# Nanobody variants against a bacterial Ig-like domain

The target is a bacterial Ig-like domain-containing protein from Chloroflexota.

Target sequence: MTFNLALDFEGIGDESVVRSDTVLLRGRTAPDAIVSVNGVIIPVQADGTFELTLALDPGPNLIEIVASDLDGNSVSSSLAIISIPEDSP

Starting nanobody, numbered sequentially along the chain: QVQLVESGGGLVQAGGSLRLSCAASGSISSGYFIGWYRQAPGKQRELVAAIFSSGRPYYADSVKGRFTLSRDNAKNTVYLQMNSLKPEDTAVYYCNVFTRNSYWGQGTQVTVSS

Predicted complex (target, then binder):
């Protein structure tokens, strides 16, 4: 197998600053891969896409994503996201 | 565990400068996020300045151009140089180091008189 085990993200990247207490994590990996986010396995579509809305703590958040294939290969990524929720006095 | 001790706060006249220090009891070179927050009375804590693991800085619009964050990994110390201070910068300033856990200092008071 010469496929690279892909793990790509859309709309959000490492070292992002967001004005919300949530973030939409969207990405793509190999079609038969298993994806976990912070240790929790999430649904992956037949085309390898996945998405998950995550709640964020105020301030720094670390999101760890691991994709694994059936051959035992894995790839991981860590996204550091700073949440600065809107404040309405 | 990482423990943080802030210092360098105090009373300063508008237009003055202060340099805040945050000494860590462990290594901060492995942090994903290192920076400073502040909280004024009756306000929510806000991010002032941060440096990411890549070295990429972030500054809040209200302090951009006036504040500079730096770190000295050999001394396990993070600095916030605050120039051209304004009364609205008055707050308790907190150092934050984020790894797999979030570590906060106890805060240091900065008061800027008009």
């Amino acid at each position: 197998m010469t496929f690279n085990l892909a793990l790509d993200f859309e709309g959000i990247g490492d070292e992002s600053v967001v004005r919300s207490d949530t973030v939409l994590l969207r990405g793509r990996t190999a079609p038969d891969a298993i994806v976990s986010v912070n240790g929790v396995i999430i649904p992956v579509q037949a085309d390898g896409t996945f998405e998950l809305t995550l709640a964020l703590d105020p301030g720094p958040n670390l999101i760890e994503i691991v994709a694994s294939d059936l051959d035992g290969n894995s790839v991981s990524s860590s996204l550091a996201i700073i949440s600065i929720p809107e404040d309405s006095p | 565990q990482v423990q943080l001790v802030e210092s360098g706060g105090g009373l300063v006249q508008a237009g003055g400068s202060l340099r805040l220090s945050c000494a860590a009891s462990g290594s901060i070179s492995s942090g994903y996020f290192i920076g400073w927050y502040r909280q004024a009375p009756g306000k929510q804590r806000e991010l002032v300045a941060a440096i990411f693991s890549s070295g990429r800085p972030y500054y809040a619009d209200s302090v951009k151009g006036r504040f500079t964050l730096s770190r000295d990994n050999a001394k396990n110390t993070v600095y916030l140089q605050m120039n051209s201070l304004k009364p609205e910068d008055t707050a308790v300033y907190y150092c934050n180091v984020f790894t797999r856990n979030s570590y906060w200092g106890q805060g240091t008071q900065v008061t800027v008189s008009s």

All structures and binding outcomes here are computed predictions, untested by experiment.

## The CDR1 and CDR2 loops

The binder's Tyr32 rests on target Leu62, Ser78 and Ala80, and its Phe33 on Pro60 and Ile82. Do Y32Q and F33L together help binding, hinder it, or neither?

Prediction: Neither, really, so the starting design remains the current lead. Gln32 makes no lasting contact and Leu33 reaches only Pro60. The contacts do not explain why this loss costs so little.

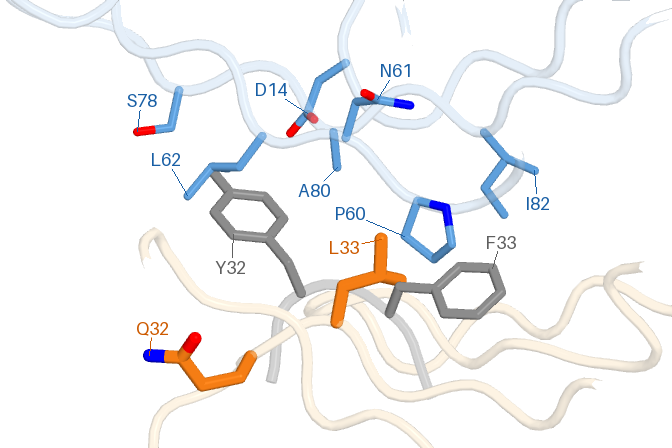
Y32Q and F33L near target Pro60, Leu62, Ala80 and Ile82, with old side chains gray, new ones orange and target residues blue. Only one of the repeated predictions is pictured each time, with dashes for its possible hydrogen bonds; the text follows the consensus of the predictions, so the two can differ.

In CDR2, Phe52 lies against target Glu15 and Ile82. Ser54 hydrogen-bonds to Glu15 through backbone and side chain, and Arg56 grazes it. With F52R, S54L and R56G, would the binder hold on more firmly?

Prediction: No, less firmly. The variant has no reliable docked position. Losing both an aromatic ring and the serine hydroxyl could explain this, though the changes cannot be separated.

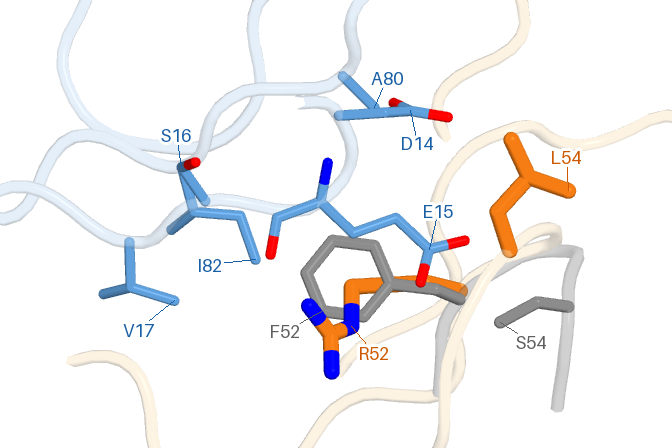
F52R and S54L laid onto the earlier pose, near target Glu15 and Ile82.

The binder's Ser53 only brushes target Glu15. Does binding rise after S53A?

Prediction: No, it stays flat. Ala53 hydrogen-bonds to Glu15 through its backbone, which suggests that the hydroxyl is dispensable here.

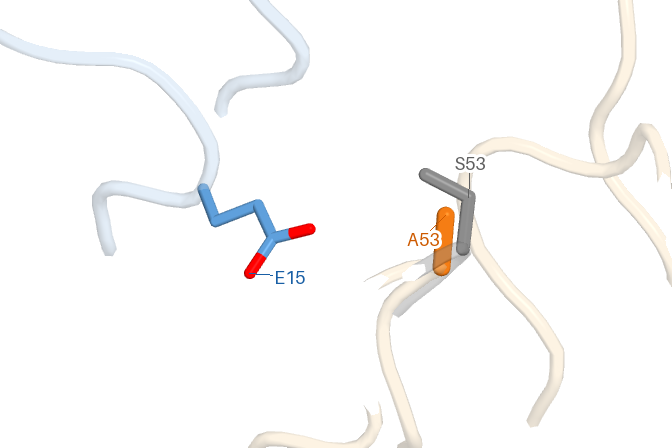
S53A beside target Glu15.

## CDR3 and its partner loops

In CDR3, Phe98 covers target Pro60, Asn61 and Leu62. Ser53 skims Glu15, while Ser30 in CDR1 has no regular partner. Are S30K, S53R and F98L an upgrade over the current lead?

Prediction: No, a sideways move. Lys30 stays free, Arg53 skims Glu15, and Leu98 keeps all of phenylalanine's partners. An aliphatic side chain can apparently cover this patch.

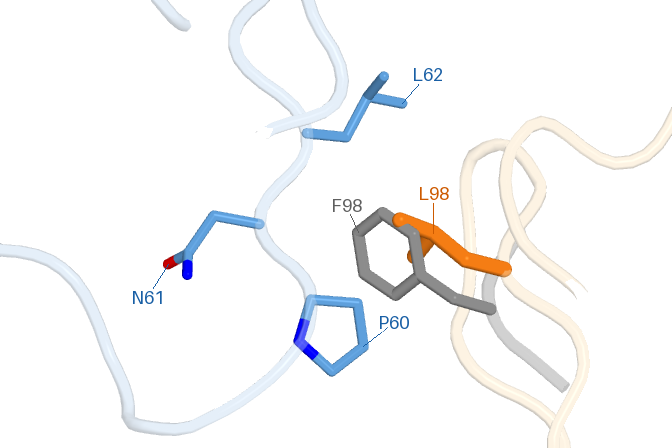
F98L against target Pro60, Asn61 and Leu62.

The binder's Tyr32 meets target Leu62, Ser78 and Ala80, Tyr58 in CDR2 meets Val17 and Ile84, and Phe98 spans Pro60 to Leu62. With Y32V, Y58D and F98L, does binding drop?

Prediction: Yes, it drops, and no convincing complex forms. Since other changes at 32 and 98 have been tolerated, suspicion falls on Asp58, which would put a charge against hydrophobic side chains.

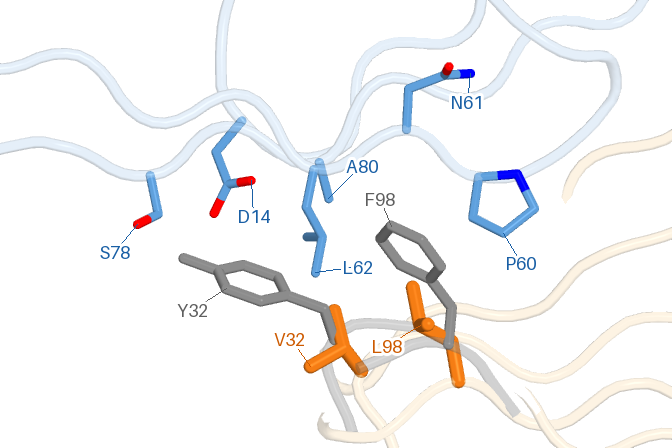
F98L and Y32V near target Pro60, Leu62, Ser78 and Ala80.

The binder's Ser54 hydrogen-bonds to target Glu15, and Phe98 sits on Pro60, Asn61 and Leu62. What is the verdict on S54R with F98M: help, hindrance or neither?

Prediction: A hindrance, with the binder's placement uncertain. Arginine complements glutamate in charge but may be too long to replace serine's close bond. Met98 could also contribute.

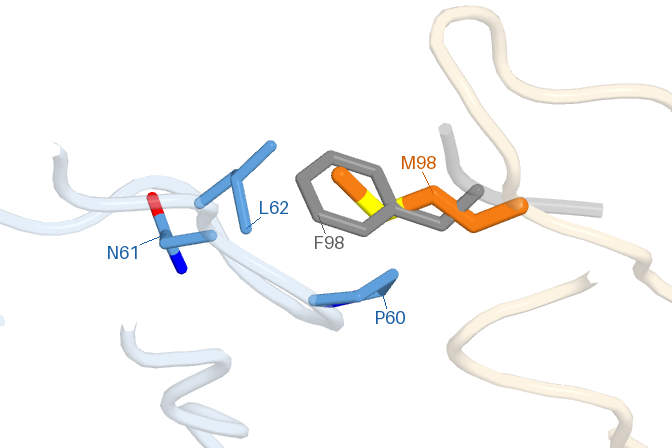
F98M beside target Pro60, Asn61 and Leu62.

The binder's Ser53 lightly touches target Glu15, while Ser54 hydrogen-bonds to it. Would S53E and S54N give a firmer hold?

Prediction: No, a looser one, without a dependable binding position. Glu53 may repel Glu15, and asparagine, although polar, may not reproduce serine's geometry.

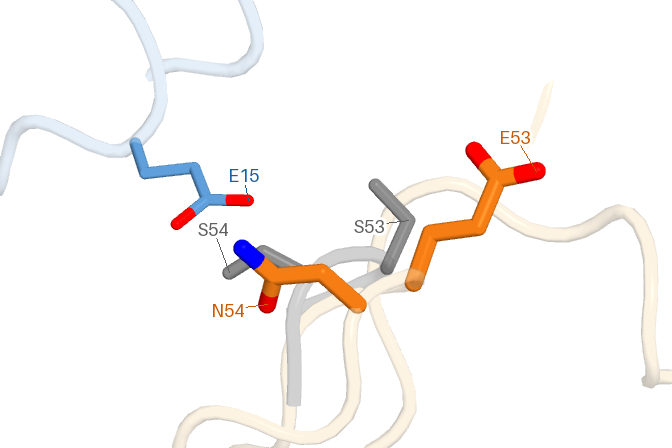
S54N and S53E laid onto the earlier pose, beside target Glu15.

Does binding rise when S54E replaces the serine bonded to target Glu15 and F98Y replaces the ring covering Pro60 to Leu62?

Prediction: No, it falls, and the docking becomes unreliable. Tyrosine retains the ring, so the likelier cause is Glu54, which swaps a hydrogen-bond donor for a negative charge facing another.

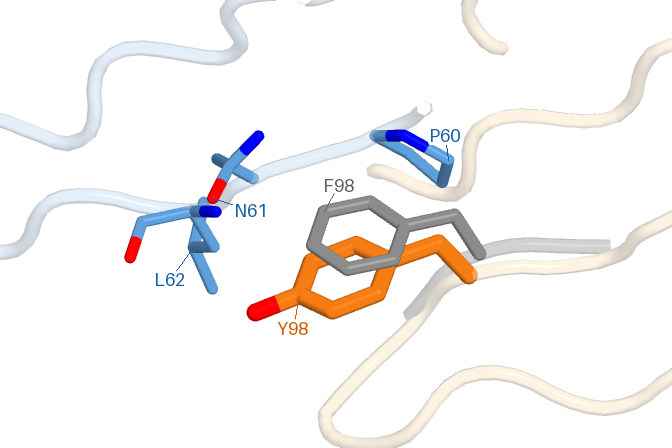
F98Y laid onto the earlier pose, near target Pro60, Asn61 and Leu62.

The binder's Phe98 contacts target Pro60, Asn61 and Leu62. Is F98I alone an upgrade?

Prediction: No, a downgrade, with no well-defined complex. Isoleucine is as hydrophobic as leucine but branches closer to the backbone, so shape is probably the problem.

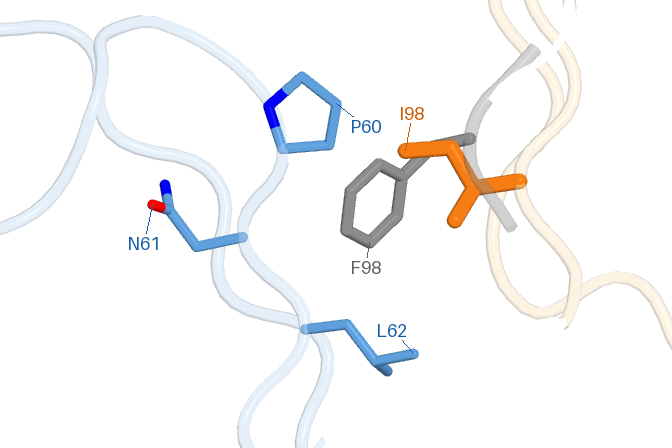
F98I beside target Pro60, Asn61 and Leu62.

Along CDR3, Phe98 lies on target Pro60 to Leu62, Thr99 grazes Leu62, and Arg100 forms a salt bridge with Glu64. Do F98L, T99Q and R100I make binding drop?

Prediction: Yes, it drops, leaving no trustworthy placement. Leu98 has been tolerated before, which points toward Gln99 or Ile100. The latter would present a nonpolar group to an acid.

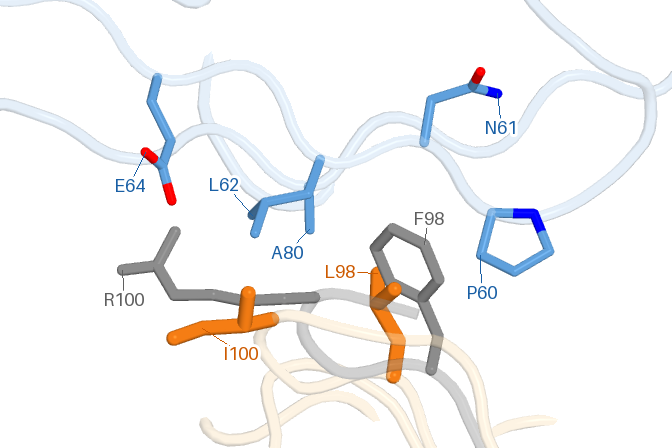
F98L and R100I near target Pro60, Leu62 and Glu64.

F98N replaces the ring over target Pro60 to Leu62, and R100H replaces the arginine paired with Glu64. Is this a help, a hindrance or neither?

Prediction: Neither, really. Asn98 touches only Pro60 and His100 has no stable partner. The binder's Tyr32 gains Pro60, while framework Leu47 loses Ile82. The salt bridge therefore seems dispensable, and its loss alone is unlikely to explain the previous result.

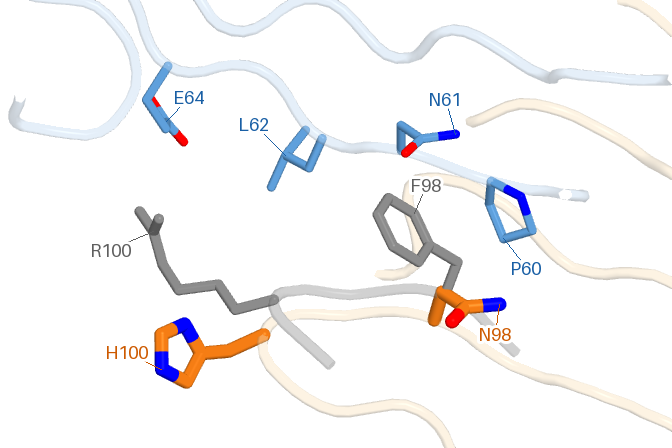
F98N and R100H near target Pro60, Leu62 and Glu64.

The binder's Ser53 and Arg56 both brush target Glu15, and Phe98 covers Pro60 to Leu62. Would S53R, R56K and F98L tighten the hold?

Prediction: No, it is about as firm as before. Lys56 hydrogen-bonds to the Glu15 backbone and Arg53 remains marginal. Leu98 keeps only Pro60 and the binder's Leu47 loses Ile82, so gains and losses may cancel.

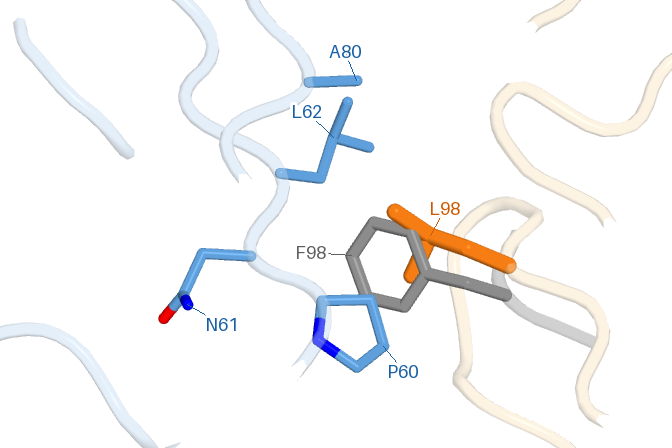
F98L near target Pro60, Asn61, Leu62 and Ala80.

## The surface around target Pro60 and Ile82

The current lead is still the starting design, whose Phe33 in CDR1 touches target Pro60 and Ile82. Does binding rise after F33I?

Prediction: Yes, it rises greatly, and this variant becomes the current lead. Ile33 keeps both partners and adds Ala80. Its compact, branched shape probably fits this nonpolar surface better than a flat ring. Leucine, tried alongside Y32Q, reaches only Pro60, hinting that the branch position matters.

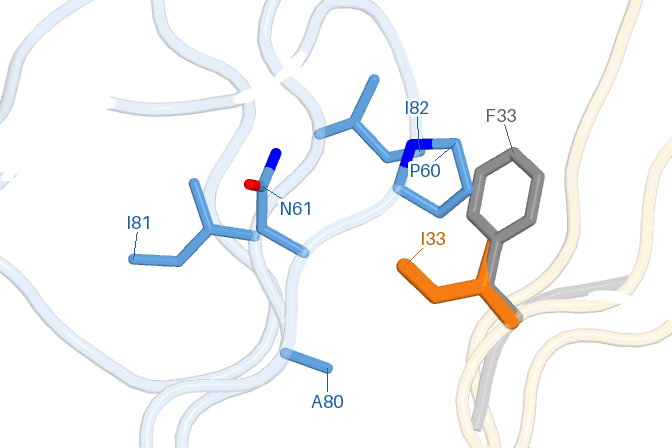
F33I among target Pro60, Ala80 and Ile82.

With Ile33 in place, the binder's Phe98 still covers target Pro60, Asn61 and Leu62. Is F98Y an upgrade?

Prediction: No, a sideways move, so Phe98 stays. Tyr98 keeps these partners and hydrogen-bonds to the Leu62 backbone, and Arg100 now also leans on Leu62. The new bond may merely repay the cost of taking a hydroxyl out of water.

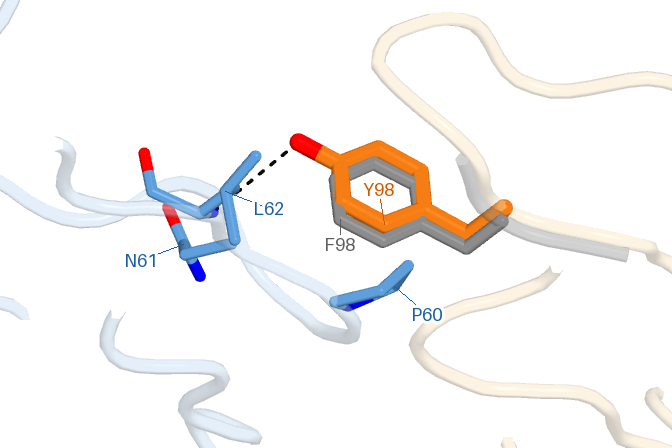
F98Y against target Pro60, Asn61 and Leu62.

## Target Glu15 and the surrounding binder loops

In the current lead, Ser53 hydrogen-bonds to target Glu15, and Arg56 to that residue's backbone. Does binding drop with S53R and R56K?

Prediction: No, it climbs, and both changes are carried forward. Lys56 keeps the backbone bond while Arg53 only grazes Glu15, so the contacts do not explain the gain. Extra positive charge may suit this acidic region, although the same pair gives no benefit earlier, alongside Phe33 and Leu98.

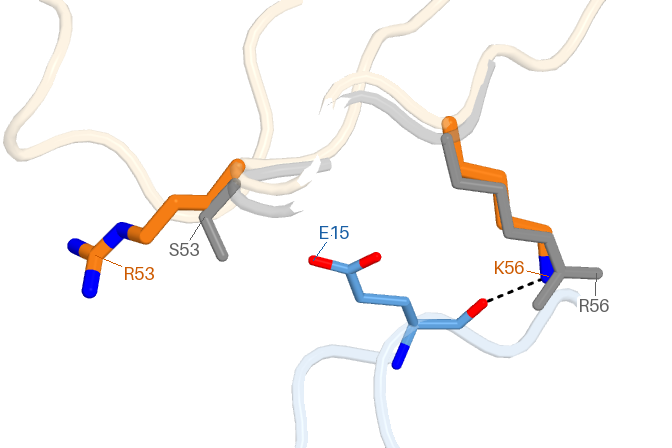
R56K and S53R around target Glu15.

The binder's Gly31 in CDR1 and Pro57 in CDR2 have no consistent target contacts, while Phe98 covers Pro60 to Leu62. Do G31I, P57L and F98L help, hinder or neither?

Prediction: They help, and all three join the current lead. Ile31 and Leu57 stay off the target, and Leu98 keeps phenylalanine's partners. Elsewhere, Tyr32 gains target Ser78 and the Arg53 backbone bonds to Glu15, while Phe52 loses Ala80 and Tyr58 loses Ile84. The loops may be settling differently, but no single change can take the credit.

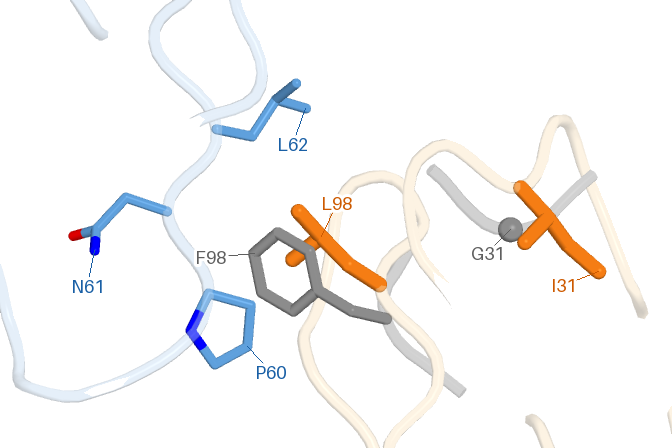
F98L and G31I, with target Pro60, Asn61 and Leu62.

Neither Ser29 nor Ser30 in CDR1 makes sustained contact with the target. Would S29G and S30I make the binder hold more firmly?

Prediction: No, about as firmly as before, and neither is kept. Gly29 and Ile30 also lack partners, probably because this stretch lies outside the interface.

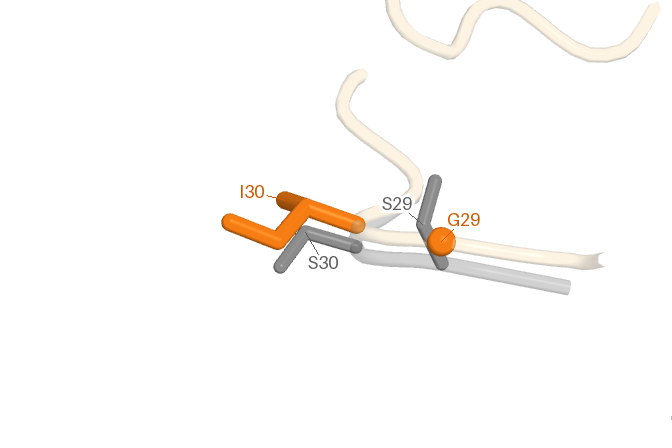
S29G and S30I, with no target residue close enough to be drawn.

The binder's Phe52 rests on target Glu15, Ser16 and Ile82, Tyr58 on Val17, and Asn96 in CDR3 on Pro60. Does binding rise after F52I, Y58W and N96R?

Prediction: No, it falls steeply, and no credible docking remains. Ile52 removes a broad ring, while Trp58 and Arg96 add bulk at existing contacts. Any of these could spoil the fit.

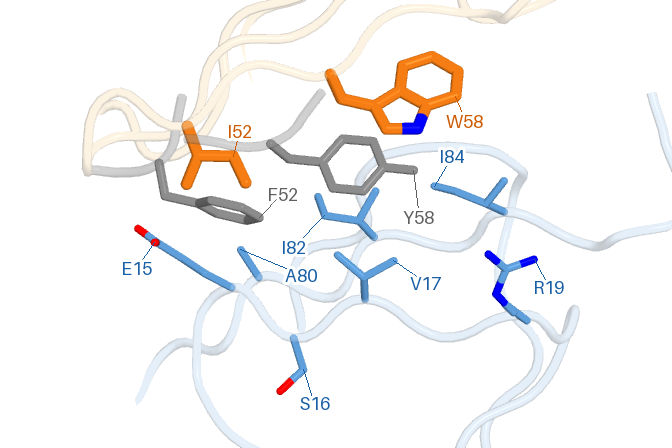
F52I and Y58W near target Glu15, Ser16, Val17 and Ile82.

The binder's Phe52 contacts target Glu15, Ser16 and Ile82, and Leu98 contacts Pro60, Asn61 and Leu62. Are F52Y and L98I an upgrade?

Prediction: No, a large downgrade, so the current lead stands. Tyr52 touches Glu15, Ala80 and Ile82 and hydrogen-bonds to the Ser16 backbone. Tyr58 gains Ile84 and Arg100 leans on Glu64, but Arg53 loses its backbone bond to Glu15 and Ile98 retains only Pro60. The earlier F98I result makes Ile98 a likely cause, though Tyr52 may share the blame.

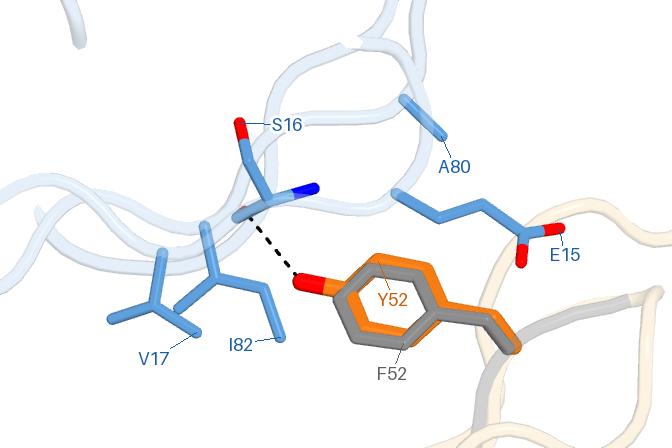
F52Y among target Glu15, Ser16, Ala80 and Ile82.

## The interface as a whole

The best design carries G31I, F33I, S53R, R56K, P57L and F98L. It is predicted to bind far better than the start, with moderate confidence in the modelled interface.

Final sequence: QVQLVESGGGLVQAGGSLRLSCAASGSISSIYIIGWYRQAPGKQRELVAAIFRSGKLYYADSVKGRFTLSRDNAKNTVYLQMNSLKPEDTAVYYCNVLTRNSYWGQGTQVTVSS

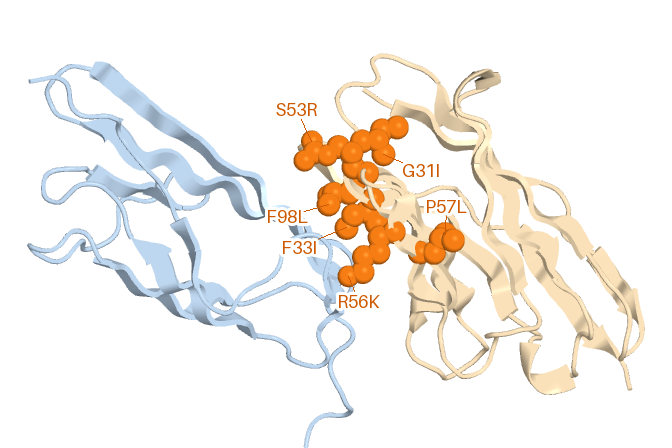
The final complex, with the target pale blue, the binder pale orange and side chains that differ from the start as orange spheres.

What does this target want from a binder? The predictions favor close nonpolar packing, most clearly from Ile33, which finally sits on target Ala80 and Ile82. Around it, Tyr32 covers target Leu62 and Ser78, Tyr37 covers Gly59 and Pro60, Leu47 covers Ile82 and Ile84, and Asn96 meets Pro60. Binder position 98, over Pro60 to Leu62, accepts leucine, phenylalanine or tyrosine, and even asparagine alongside His100, but isoleucine is best avoided.

At target Glu15, the predictions favor a small hydrogen-bond donor, Ser54, flanked by basic Arg53 and Lys56, with Phe52 and Tyr58 packing nearby. Every variant replacing Ser54, Phe52 or Tyr58 has weaker predicted binding, although each also carries other changes. Acidic side chains facing Glu15 or the hydrophobic Val17 and Ile84 look unfavorable. The salt bridge from Arg100 to target Glu64 appears optional, and extra hydrogen bonds alone do not guarantee a predicted gain.